# Editing a nanobody against a bacterial oxidase-like domain

The target is a pyridoxamine 5'-phosphate oxidase N-terminal domain-containing protein from Eubacteriales. The site spans helices and strands, mixing nonpolar and charged side chains.

Target sequence: MAKIPKEALDVLASPNTLKMLGTVNKAGIPNAAIIATAGAVDEETIVFAELAVKKTKENLLDNKRFTLTVLAPTGEGYQIKGTFQEFQERGPVADAISEKVFAMLKKEIRAAGIGKAEEVYSVSLKNPGAKLA

Starting nanobody: QVQLAESGGGLVQAGGSLRLSCAASGRTISPFEMGWFRQAPGKERDFVAGILTILGWTYYADSVKGRFTITRDNYKNTLYLQMDSLKPEDTAVYYCKGSYLGKGLRSYYDVWGQGTLVTVSS

Every structure and binding effect here, however believable, is computed rather than measured. Numbering is sequential along each chain. Edits are always in the nanobody, and each mutant is compared with the template, the best design so far.

## E33R/Y59S

E33 in CDR1 forms a salt bridge with target K100, which Y59 in CDR2 also touches. Is the mutant worse at binding than the template?

Prediction: No, it is better. R33 only grazes target A96, while S59 hydrogen-bonds to target K100. The contacts don't clearly explain the gain. Both edits enter the template.

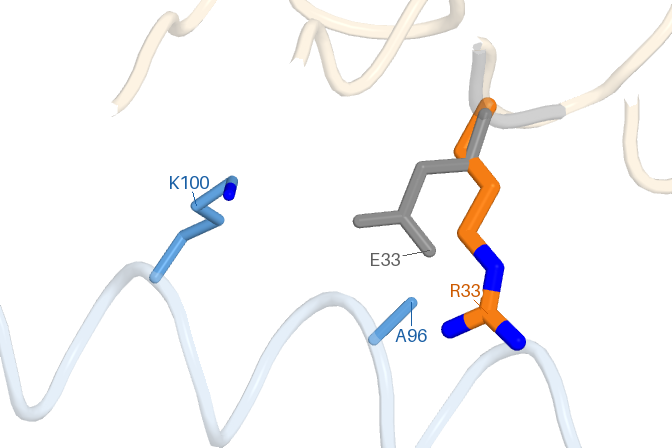
E33R near target A96 and K100, with old side chains gray, new ones orange and target residues blue. Each close-up shows one of several predicted models, with close polar atoms joined by dashes; some don't hold up in repeat predictions, and the text doesn't count them.

## L105V/R106K

In CDR3, L105 rests against target V41 and I114, and R106 pairs with target E86. Are these edits likely to harm binding?

Prediction: Yes, likely harmful. V105 keeps only target I114, and K106 loses the salt bridge. Lysine may lack arginine's reach. The template stays.

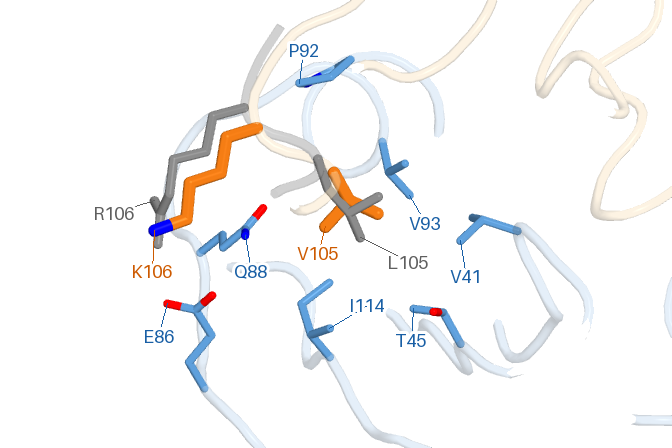
L105V/R106K near target V41, E86, Q88 and I114.

## L101Y/S107Y

In CDR3, L101 sits against target V41, P92 and V93, while S107 brushes target P92. Would two tyrosines raise or lower binding?

Prediction: Lower it sharply, most likely. No reliable pose emerges, perhaps because the rings crowd this nonpolar patch.

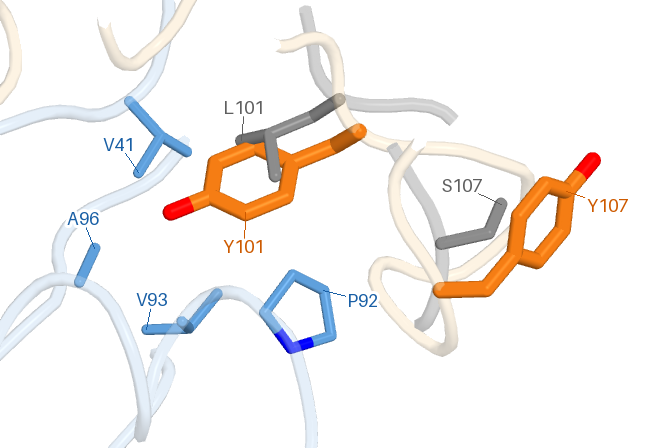
L101Y/S107Y near target V41, P92, V93 and A96.

## F32K/L105K

F32 in CDR1 covers target P92 and A96, and L105 meets target V41 and I114. Does this mutant bind worse?

Prediction: Yes, far worse. Its placement is uncertain. Burying positive charges against nonpolar surface is probably costly.

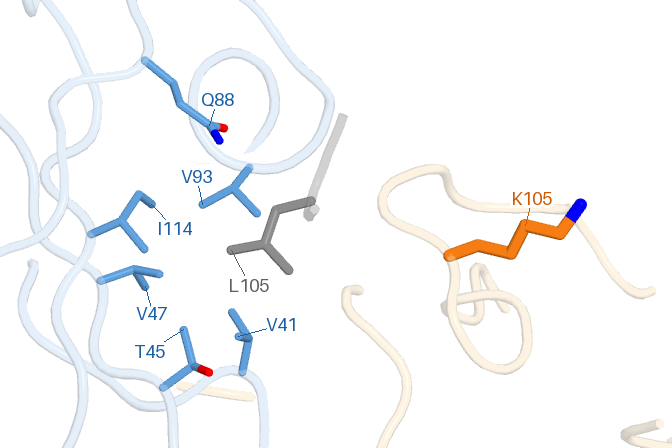
L105K overlaid on the template's pose, near target V41, V93 and I114.

## I54Y/L55M

In CDR2, I54 touches target A40 and V41, and L55 touches target T37 and A38. Is this pair likely to be harmful?

Prediction: No, likely beneficial. Y54 spreads across target L9, A40, V41, D42 and E43, while M55 reaches target G39 and V47. R33 gains a salt bridge to target E99. Broader coverage plausibly outweighs a lost backbone hydrogen bond between binder G56 and target A13. This becomes the template.

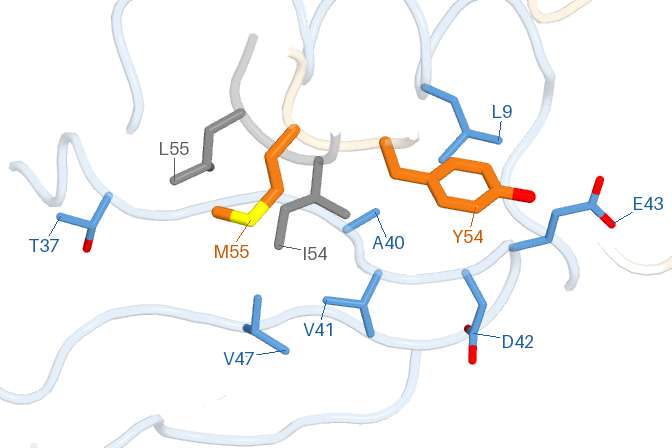
I54Y/L55M near target L9, A40, V41, D42, E43 and V47.

## Y54G/M55I

Y54 spans target L9 and A40 through E43, and M55 contacts target G39 and V47. Should glycine and isoleucine raise or lower binding?

Prediction: Lower it, most likely. G54 makes just a backbone hydrogen bond to target A40. I55 adds contacts, including target K19 and I97, but these apparently cannot offset the missing ring. The template stands.

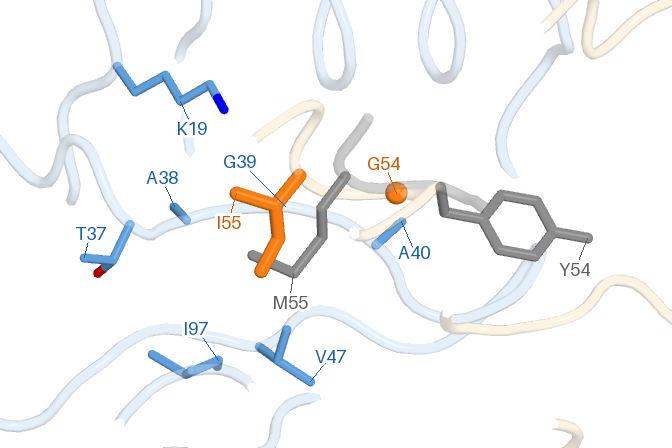
Y54G/M55I near target K19, A40, V47 and I97.

## Y54D/R106Y

Y54 lies beside target D42 and E43, while R106 pairs with target E86 and leans on target Q88. Is the mutant a weaker binder?

Prediction: Yes, much weaker. No dependable pose is found. Aspartate may be repelled by the nearby acids, and tyrosine cannot form a salt bridge.

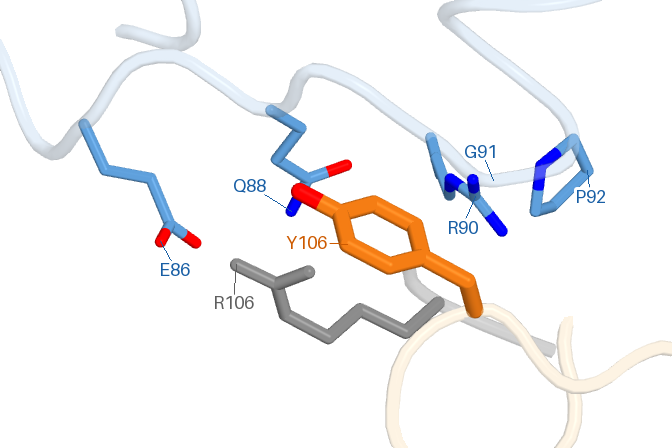
R106Y overlaid on the template's pose, near target E86, Q88 and R90.

## L105G/Y108E

In CDR3, L105 now touches target I114, and Y108 lies against target P92. Are these edits likely to hurt?

Prediction: No, likely neutral. G105 skims target Q88, P92 and V93, and E108 still meets target P92. Binder M55 gains target I97, while R33 loses its salt bridge. Neither replaced side chain seems essential, though the effects could cancel. The template is kept.

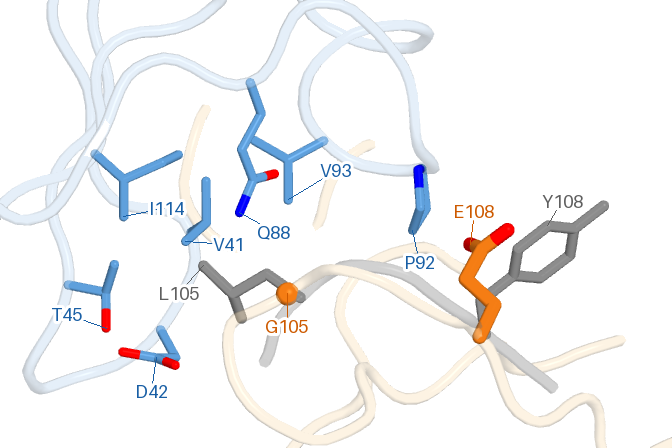
L105G/Y108E near target Q88, P92, V93 and I114.

## Y54W/G56W

Y54 covers target L9 and A40 through E43, while G56 in CDR2 grazes target A13. Would two tryptophans raise or lower binding?

Prediction: Lower it, most likely. W54 moves toward target V47, V93 and I97, and W56 reaches target A13, S14 and P15. Binder M55 loses target V47, and R33 its salt bridge. The rings may displace a better arrangement, and neither is retained.

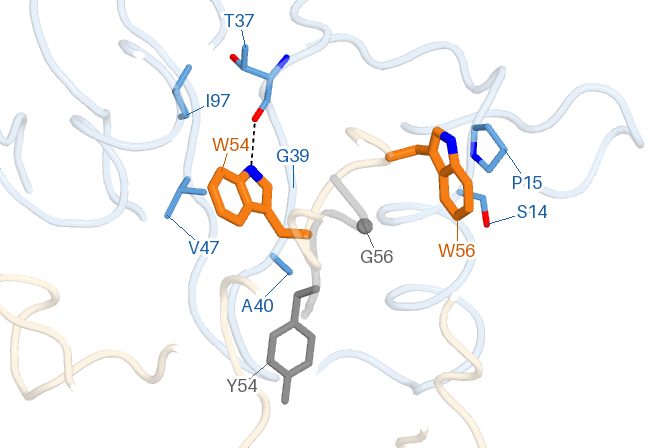
Y54W/G56W near target S14, P15, A40, V47 and I97.

## L105P/S107G

L105 contacts target I114, and S107 lightly touches target P92. Does this mutant bind worse than the template?

Prediction: Yes, considerably worse. It has no convincing pose. Proline restricts the backbone and glycine loosens it, so CDR3 may change shape.

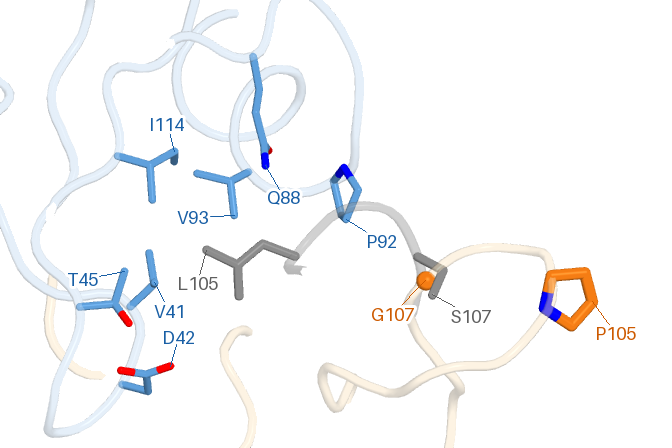
L105P/S107G overlaid on the template's pose, near target Q88, P92 and I114.

## R33K/Y54N

R33 pairs with target E99, and Y54 lies over target L9 and A40 through E43. Is this combination likely to be harmful?

Prediction: Yes, likely very harmful. K33 finds no lasting partner, and N54 only brushes its surroundings. Asparagine is probably too small and polar to replace the ring.

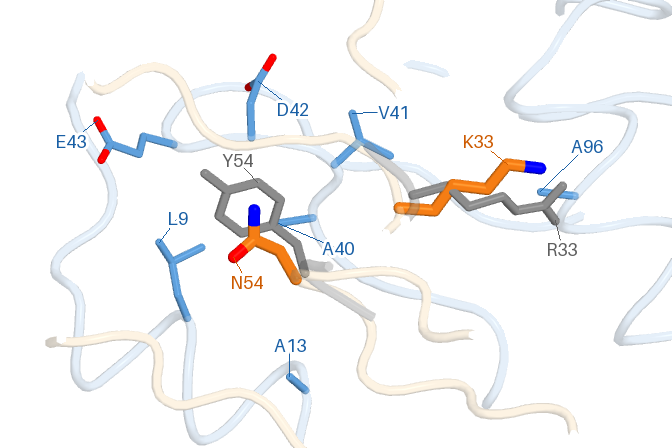
R33K/Y54N near target L9, A40, V41, D42 and A96.

## F32V/L101A

F32 and L101 share target V41, P92 and V93, with F32 also reaching target A96. Would smaller side chains raise or lower binding?

Prediction: Lower it greatly, most likely. V32 keeps target P92 and V93, A101 scarcely reaches target P92, and binder Y54 loses part of its footprint. The nonpolar patch appears underfilled.

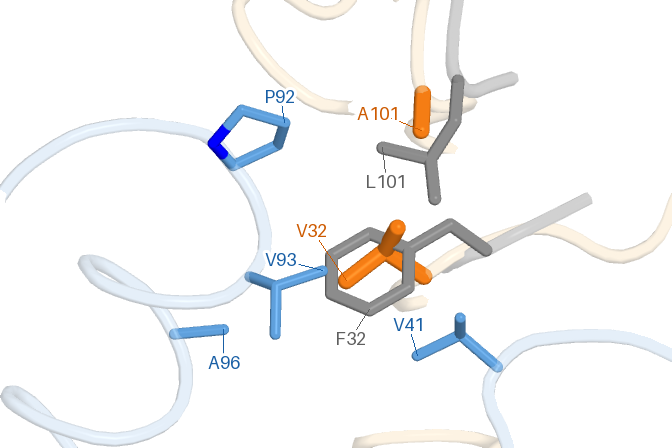
F32V/L101A near target V41, P92, V93 and A96.

## T58N/Y108W

T58 in CDR2 grazes target K100, and Y108 rests on target P92. Is the mutant worse at binding?

Prediction: Yes, it is worse. N58 has no stable contact, while W108 stays on target P92. Binder Y54 gains hydrogen bonds but loses target V41, and R33's salt bridge breaks. The cause is unclear, and the template stays.

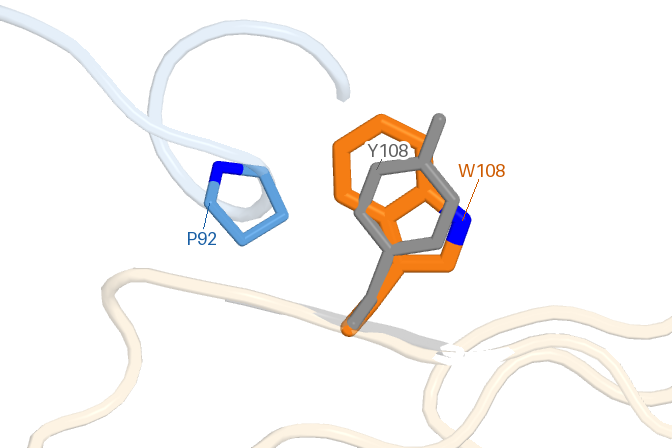
Y108W beside target P92.

## W57Y/Y109W

W57 in CDR2 touches target T37, I97 and K100, while Y109 in CDR3 has no consistent target contact. Are these swaps likely to be harmful?

Prediction: No, likely beneficial. Y57 lies along target E99, K100 and A103, and binder M55 gains a backbone hydrogen bond to target K100. The smaller ring may suit this helix better, although W109, still without a steady contact, could help indirectly. Both edits join the template.

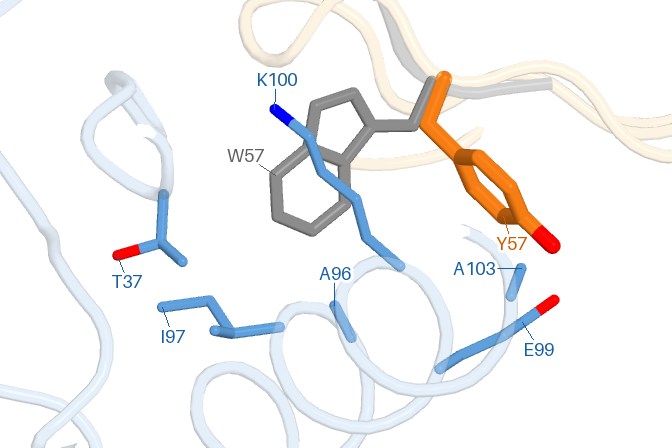
W57Y near target I97, E99, K100 and A103.

## L52F/Y108W

L52 in CDR2 touches target A96, and Y108 touches target P92. Should larger rings here raise or lower binding?

Prediction: Lower it steeply, most likely. Both keep their partners, but the nanobody shifts. Y54 loses target L9 and A40, and R33 parts from target E99. Added bulk may push the binder out of position.

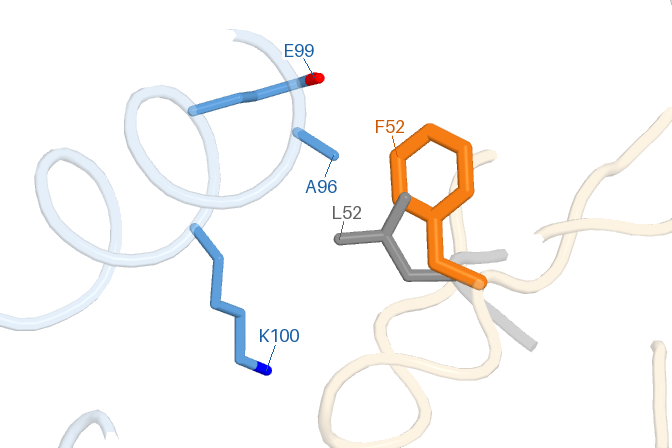
L52F near target A96, E99 and K100.

## S59Y/R106S

S59 now just brushes target E99, while R106 engages target E86 and Q88. Is this mutant worse than the template?

Prediction: Yes, far worse. No trustworthy pose results. The starting design accommodates Y59, so the likelier cause is that serine cannot replace R106's salt bridge.

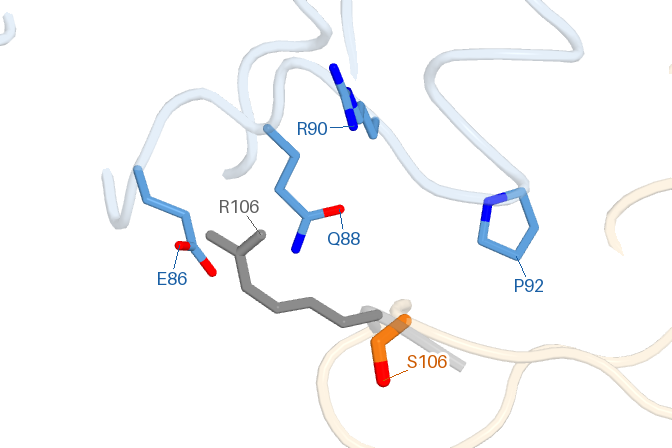
R106S overlaid on the template's pose, near target E86, Q88 and R90.

## The final design

The best design carries E33R/I54Y/L55M/W57Y/Y59S/Y109W. It is predicted to bind far better than the start, with a confidently modelled interface.

Final nanobody: QVQLAESGGGLVQAGGSLRLSCAASGRTISPFRMGWFRQAPGKERDFVAGILTYMGYTSYADSVKGRFTITRDNYKNTLYLQMDSLKPEDTAVYYCKGSYLGKGLRSYWDVWGQGTLVTVSS

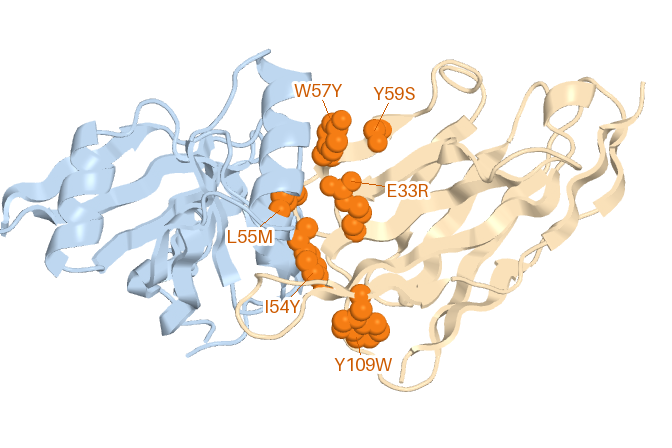
The final complex, with the target pale blue, the binder pale orange and side chains that differ from the start as orange spheres.

## What this target wants

Edits come in pairs, so individual roles are inferred. The predictions favor nonpolar side chains of the right size in the middle: binder F32 and L101 over target V41, P92, V93 and A96, with L52 beside them. In CDR2 they favor tyrosine at 54 across target L9 and A40 through D42, flexible methionine at 55 against target V47 and I97, and tyrosine at 57 along the target's K100 helix.

They also favor arginine at binder 106, facing target E86, since every mutant replacing it fares worse. Binder R33 pairs with target E99, though one mutant loses that bridge at no net predicted cost. Binder positions 105 and 108 tolerate glycine and glutamate together.

The predictions argue against shrinking the F32/L101 pair, placing lysines on the nonpolar surface, replacing Y54, adding bulk at 52 and 108, or combining proline and glycine at 105 and 107.